# Tuning a nanobody against the toxin RelE

The nanobody covered a patch of RelE, an addiction module toxin from Bacteroidota, made up of the N-terminal strand, the neighboring helices and the C-terminal tail. All structures and changes in binding described here came from computation, not experiment.

Target: MSYNVFVVPQFKKELKKLAKKYPSIKDDFTAFIKTIELNPKQGISLGNNCYKVRIAIQSKGKGKRGGARIITHFLVDKATVFLLSIYDKSSKNNLSKQELIELLKDIPD

Starting nanobody: QVQLQESGGGLVQAGGSLRLSCAASGNTSSLYEMGWYRQAPGKEREFVAAINRNGSTIYADSVKGRFTISRDNAKNTVYLQMNSLKPEDTAVYYCASGAGFYWGQGTQVTVSS

Predicted structure:
């Protein structure tokens, strides 16, 4: 069973910025997509059906702990995962509750 | 690599219809989502509609009920059927995929009253 994956506009902007900095990001993200389609609840729960997933940035060379974070939201009744935000660990460590609430506003109805 | 090519834009009177096409070529097996965005002069690019490879769709509130996104996997083409067009729909419409790694060059849609 695979789940529907959508990417919100803010995520697209953030991913483009990371791709300019790290040449491997497109491949790293493509690999992540395959995993999230099969396991939408991966990562650490943030509440509100949101998760934080660690992914390695191969061109950065720091493993998953030193890589990027992807914020997801899982809609159980629609078998759908939204990718809300992606950021480099070096530029941000934790996401606040208010930031999470603002990200959820980007999900189309 | 993936290339996206939009077509179908043009001039249409309010209340009319247009159908946009976005043909994808190259390594299309990596495309899990394709969508449409639009940008009016002096405004930021805004989301219009998207379709997942499983056929699920999402729409911006401003176009819900008037626009329909669909996909022909055999042709690697996504369509945007735009009905009941309004002058506010005037914009350059862009096809996008691969989480924003791939964008077309855009097609102009102009709705006159």
């Amino acid at each position: 069973m695979s789940y529907n994956v959508f990417v919100v506009p803010q995520f697209k902007k953030e991913l483009k910025k990371l791709a300019k900095k790290y040449p491997s990001i497109k491949d790293d993200f493509t690999a992540f997509i395959k995993t999230i389609e099969l396991n939408p609840k991966q990562g650490i729960s943030l509440g509100n059906n949101c998760y934080k997933v660690r992914i390695a940035i191969q061109s950065k060379g720091k493993g998953k702990r030193g890589g990027a974070r992807i914020i997801t939201h899982f809609l159980v009744d629609k078998a759908t995962v939204f990718l809300l935000s992606i950021y480099d660990k070096s530029s941000k460590n934790n996401l606040s509750k208010q930031e999470l609430i603002e990200l959820l506003k980007d999900i189309p109805d | 690599q993936v290339q996206l090519q939009e077509s179908g834009g043009g001039l249409v009177q309010a209340g009319g219809s247009l159908r946009l096409s976005c043909a994808a070529s190259g390594n299309t097996s990596s495309l899990y989502e394709m969508g449409w965005y639009r940008q009016a002069p002096g405004k930021e690019r805004e989301f219009v509609a998207a379709i997942n490879r499983n056929g699920s769709t999402i729409y911006a509130d401003s176009v819900k009920g008037r626009f329909t996104i669909s996909r022909d996997n055999a042709k690697n083409t996504v369509y945007l059927q735009m009905n009941s067009l309004k002058p506010e729909d005037t914009a350059v419409y862009y096809c996008a995929s691969g989480a924003g790694f791939y964008w077309g060059q855009g097609t102009q849609v102009t709705v006159s009253s």

Residues are numbered sequentially along each chain, not by an antibody scheme. Every substitution was made in the nanobody, on the best design so far.

## 1. E33->V

E33->V was predicted to hurt binding badly. In CDR1, E33 had rested on target F6 and formed a salt bridge with target K12. Valine is shorter and uncharged, so it probably could not replace that pairing, but the mutant gave no reliable model to inspect.

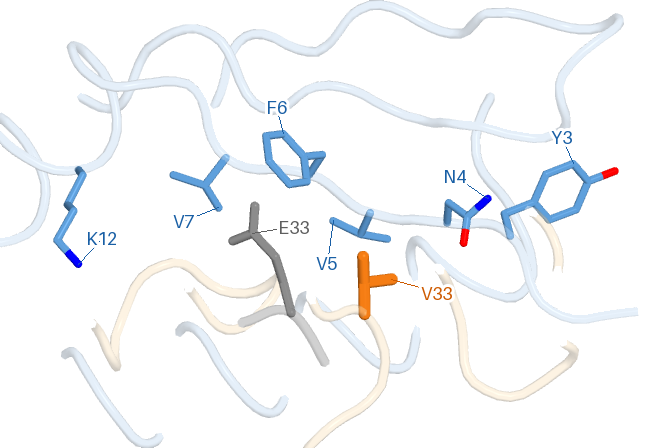
E33->V near target F6 and K12, with the old side chain gray, the new one orange and target residues blue. These views use one predicted model apiece and draw its polar contacts as dashes; the text follows the consensus of the predictions, so the two can differ.

## 2. E33->L and S56->H

Predicted engagement of the target waned sharply with E33->L and S56->H, and the binding position became uncertain. Leucine again removed the acid facing target K12. Histidine added bulk in CDR2, where S56 had hydrogen-bonded to target N4 and touched F6. Either could have been responsible.

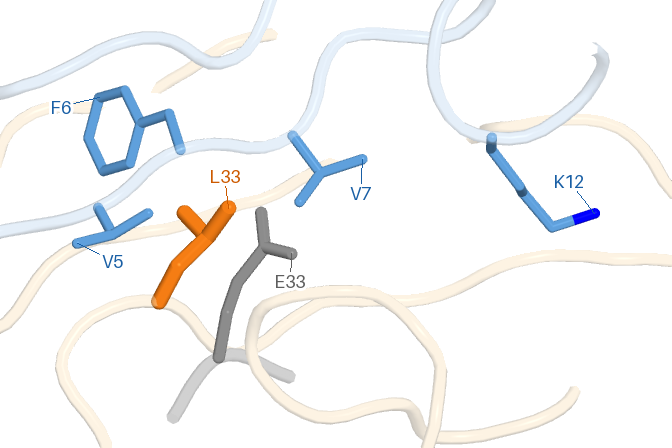
E33->L near target V5, F6, V7 and K12.

## 3. Y32->G and I58->L

With Y32->G and I58->L, binding was likely to be poorer. Y32 in CDR1 had lain against target V5, F29 and I33, and I58 in CDR2 against target F6 and F82. The pair removed a ring and reshaped a hydrophobic side chain, leaving no dependable model.

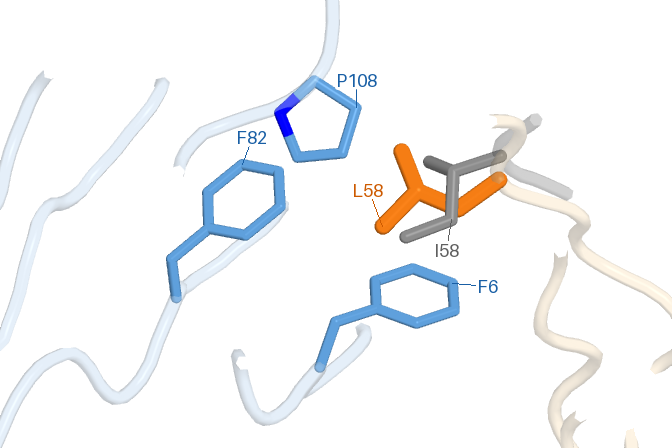
I58->L beside target F6, F82 and P108.

## 4. R53->H and I58->Y

R53->H with I58->Y greatly weakened predicted binding, and no clear arrangement emerged. Histidine was a poor candidate to keep the salt bridge between R53, in CDR2, and target E37, while tyrosine may have crowded target F6 and F82. Their effects could not be separated.

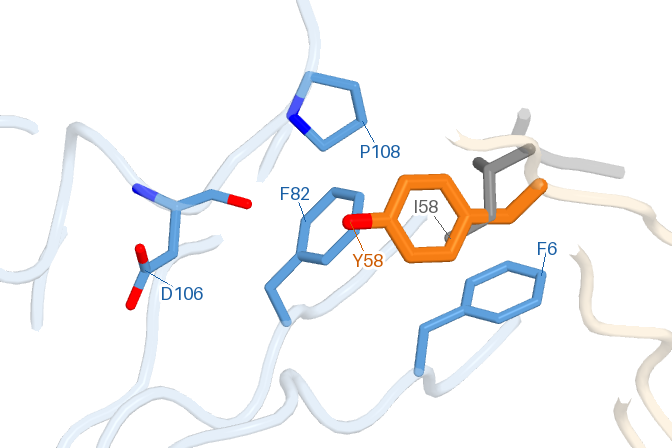
I58->Y beside target F6, F82, D106 and P108.

## 5. A50->W

The A50->W mutant was modelled as a far worse binder than the best design so far. The methyl group of A50, in CDR2, had sat against target F6. The complex could not be placed reliably, plausibly because an indole needed too much room.

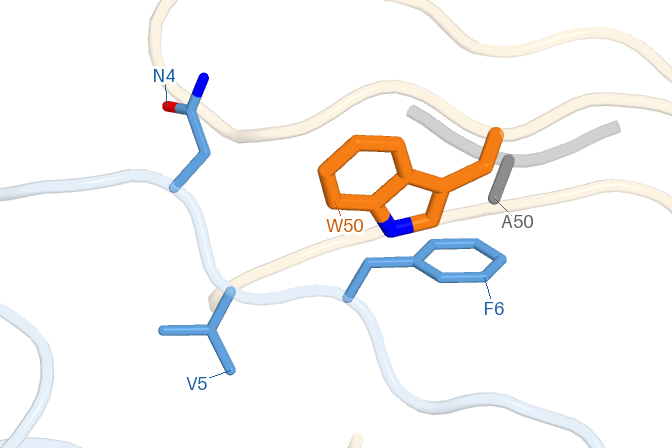
A50->W next to target N4, V5 and F6.

## 6. F101->M

One would expect the F101->M mutant to bind much more weakly. F101 in CDR3 had nestled against target L15, A19 and K26. Methionine is also hydrophobic, yet it gave no trustworthy model, suggesting that this helical surface preferred a broad, rigid ring.

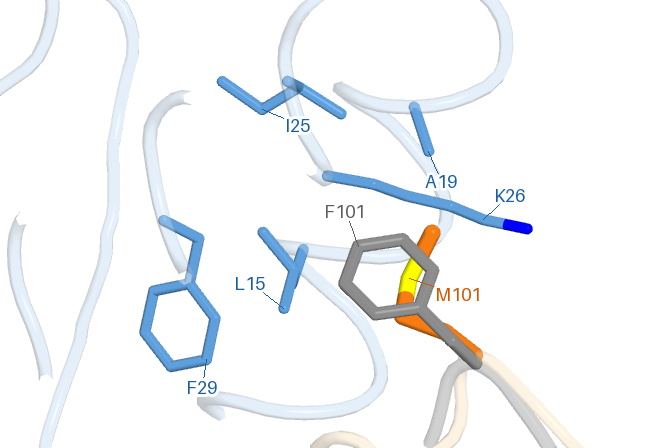
F101->M among target L15, A19, K26 and F29.

## 7. S30->R and R53->S

S30->R with R53->S seemed, by prediction, to hurt binding. S30 in CDR1 had made no lasting contact, whereas R53 had paired with target E37. Moving the positive charge gave up that pairing, but with the geometry unresolved, neither substitution could be singled out.

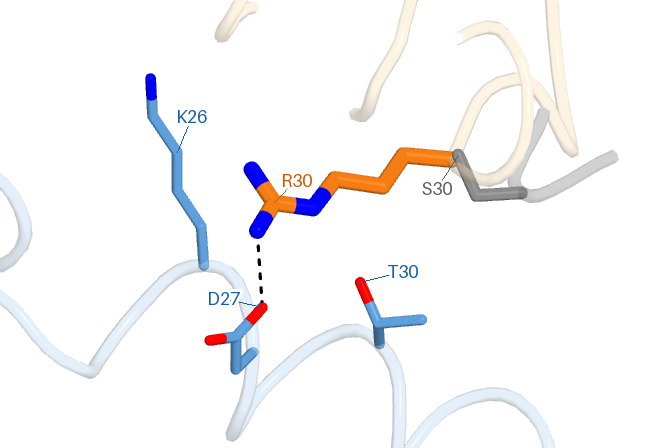
S30->R near target K26, D27 and T30.

## 8. N54->D and Y102->N

Computed engagement fell with N54->D and Y102->N. N54 in CDR2 had hydrogen-bonded to target N4, and Y102 in CDR3 had only grazed target K26. Aspartate lacks the amide's hydrogen-bond donor, which may have mattered, but no convincing model was available to check.

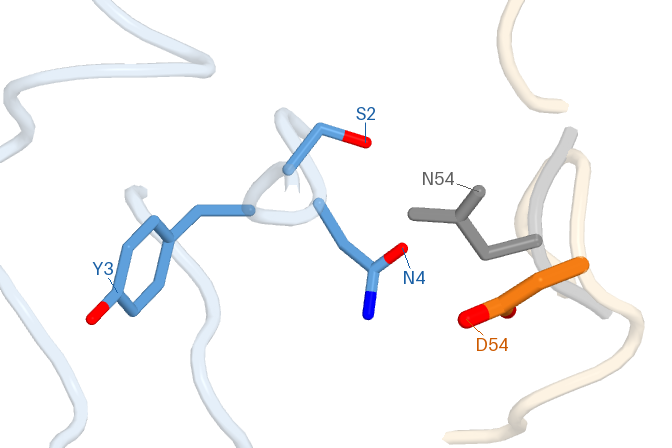
N54->D near target S2, Y3 and N4.

## 9. Y32->G

With Y32->G alone, binding was likely to be far poorer, and the nanobody found no settled position. Removing the ring presumably left target V5, F29 and I33 uncovered. The predicted loss had been milder alongside I58->L, for reasons the contacts did not reveal.

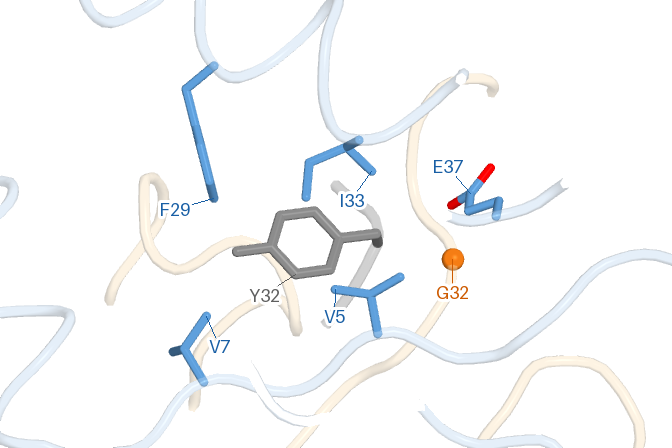
Y32->G facing target V5, V7, F29, I33 and E37.

## 10. A50->V

A50->V severely weakened predicted binding and left the complex ill-defined. Even this modest enlargement fared badly, as tryptophan had, suggesting that target F6 left space for little more than a methyl group.

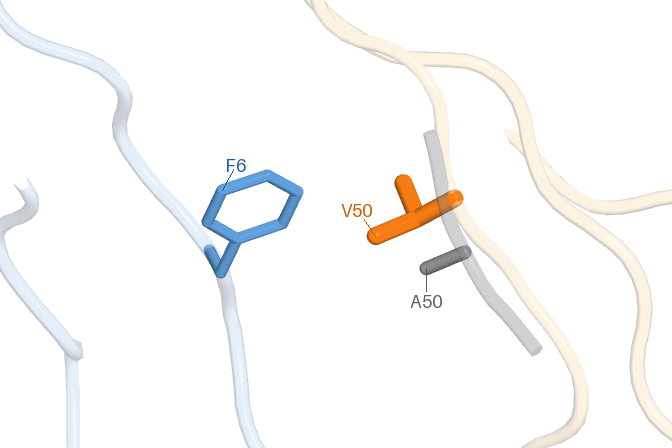
A50->V against target F6.

## 11. N52->T and S56->G

The mutant with N52->T and S56->G was a better predicted binder and became the best design so far. In CDR2, T52 kept the packing against target N4 and F6 but hydrogen-bonded to N4 instead of the V5 backbone. G56 gave up serine's packing and bonded to N4 through its own backbone.

Nearby, nanobody N54 switched its hydrogen bond from target N4 to the Y3 backbone, while framework Y37 stopped packing against target K12. The smaller residues may together have let the loop fit the strand more comfortably.

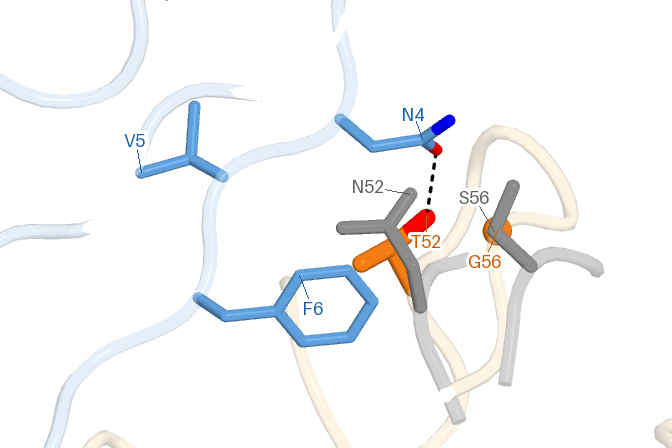
N52->T and S56->G along target N4, V5 and F6.

## 12. I58->V

One would expect the I58->V mutant to bind about as tightly as the best design so far. Valine, branched like isoleucine, kept target F6 and F82 and also touched P108. Nanobody Y37 regained its packing on target K12, while F101 lost target A19. The substitution was not kept.

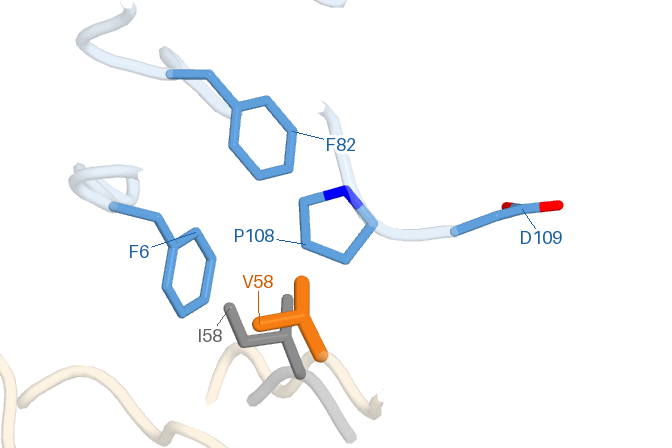
I58->V beside target F6, F82, P108 and D109.

## 13. R53->K and G55->P

R53->K with G55->P appeared neutral for predicted binding and was set aside. Lysine kept the charge but lost the salt bridge to target E37, and P55, like G55, only brushed target N4. Nanobody N54 moved from the target Y3 backbone back to N4, and Y37 packed against target K12. Either the salt bridge was dispensable or these shifts offset its loss.

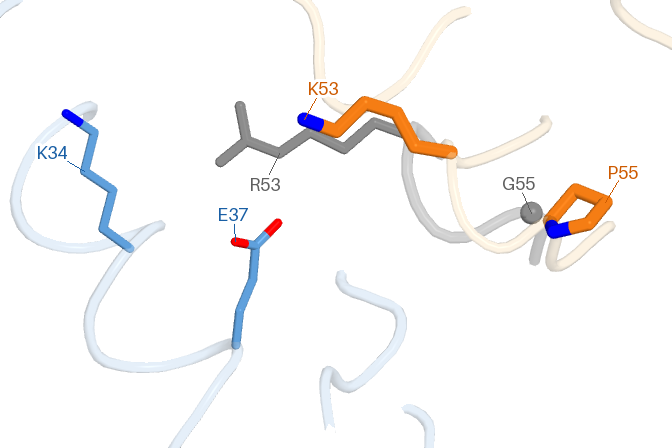
R53->K and G55->P, with target K34 and E37.

## 14. E33->F and F101->S

Modelled engagement dropped steeply with E33->F and F101->S, and no credible complex formed. A ring replaced the acid beside target F6, and serine replaced the ring against target L15, A19 and K26. Both positions had already proved sensitive, so both may have contributed.

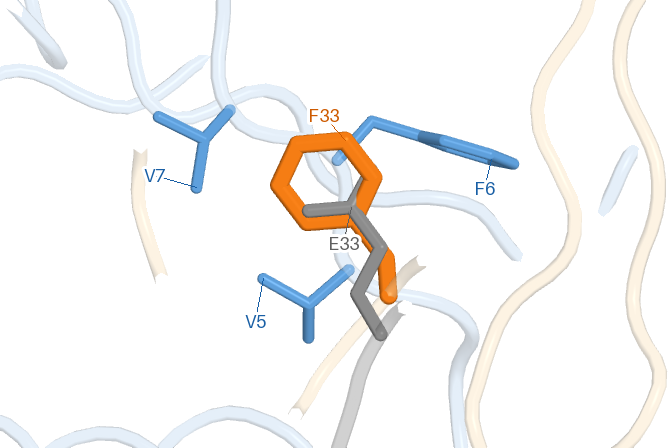
E33->F next to target V5, F6 and V7.

## 15. A99->D

With A99->D, binding was likely to be far better, and this mutant became the best design so far. The CDR3 residue packed against target F29 both before and after, so the contacts did not explain the gain. Attraction to nearby target K12 was conceivable, but no salt bridge appeared.

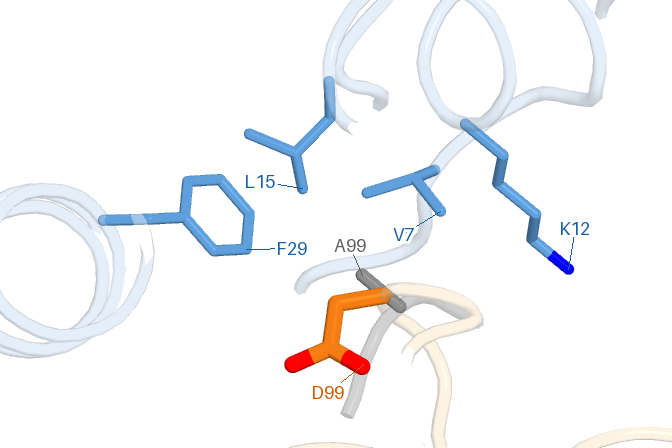
A99->D near target V7, K12, L15 and F29.

## 16. T52->N and G56->S

T52->N with G56->S weakened predicted binding, so T52 and G56 stayed. N52 still hydrogen-bonded to target N4 and packed against N4 and F6, while S56 traded glycine's backbone bond for packing. Nanobody N54 lost its packing on target S2 and its bond to E37, bonding instead to N4 and the S2 backbone. Although Y37 again packed against target K12, the smaller pair was still favored with D99 present.

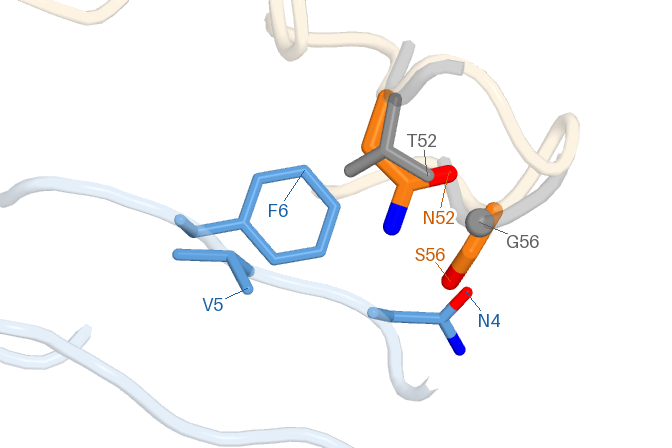
T52->N and G56->S along target N4, V5 and F6.

## 17. Y32->F and I51->V

The mutant with Y32->F and I51->V was a better predicted binder and was kept. F32 covered target V5, V7, F29 and I33, as Y32 had by this stage. V51 in CDR2, like I51, only skimmed target F6. Shedding a hydroxyl may have suited the hydrophobic patch, but the contacts were unchanged and neither substitution was tested alone.

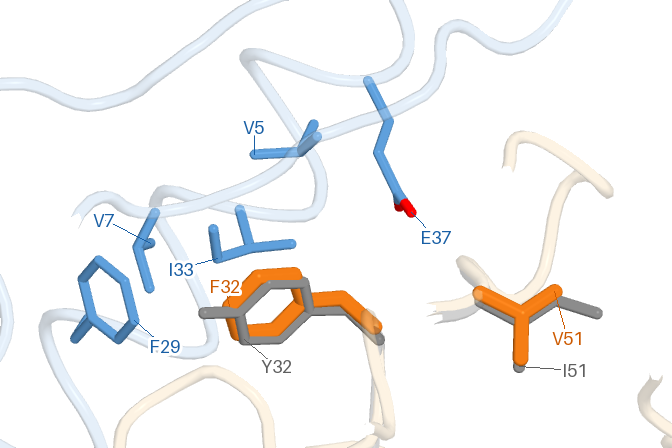
Y32->F and I51->V, with target V5, V7, F29, I33 and E37.

## The resulting design

The best design overall carried Y32->F, I51->V, N52->T, S56->G and A99->D. Its interface was modelled with confidence, and it was predicted to bind far better than the starting nanobody.

Final nanobody: QVQLQESGGGLVQAGGSLRLSCAASGNTSSLFEMGWYRQAPGKEREFVAAVTRNGGTIYADSVKGRFTISRDNAKNTVYLQMNSLKPEDTAVYYCASGDGFYWGQGTQVTVSS

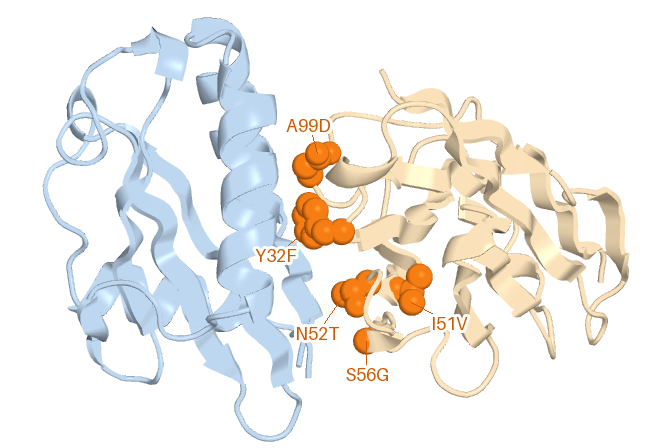
The whole final complex, with the target pale blue, the nanobody pale orange and the side chains that differ from the start as orange spheres.

## What the predictions favored

On the helical side, the predictions favored aromatic rings: one at nanobody position 32, over target V5, V7, F29 and I33, and phenylalanine at 101, against target L15, A19 and K26. Aspartate was strongly preferred to alanine at 99, beside target F29.

Along the strand, they favored a compact CDR2, with alanine at 50 against target F6 and the T52 and G56 pair bonding to target N4. Isoleucine or valine suited position 58, over target F6 and F82.

Among the polar contacts, glutamate was favored at nanobody position 33. It began paired with target K12 and ended bonded to the V7 backbone, touching F6 throughout. Nanobody Y37 bonded to target K12 and N54 to target Y3 and E37, while the salt bridge from R53 to target E37 seemed more negotiable.

The changes to avoid, by these predictions, were hydrophobic replacements at 33, added bulk at 50, and loss of the ring at 32 or 101.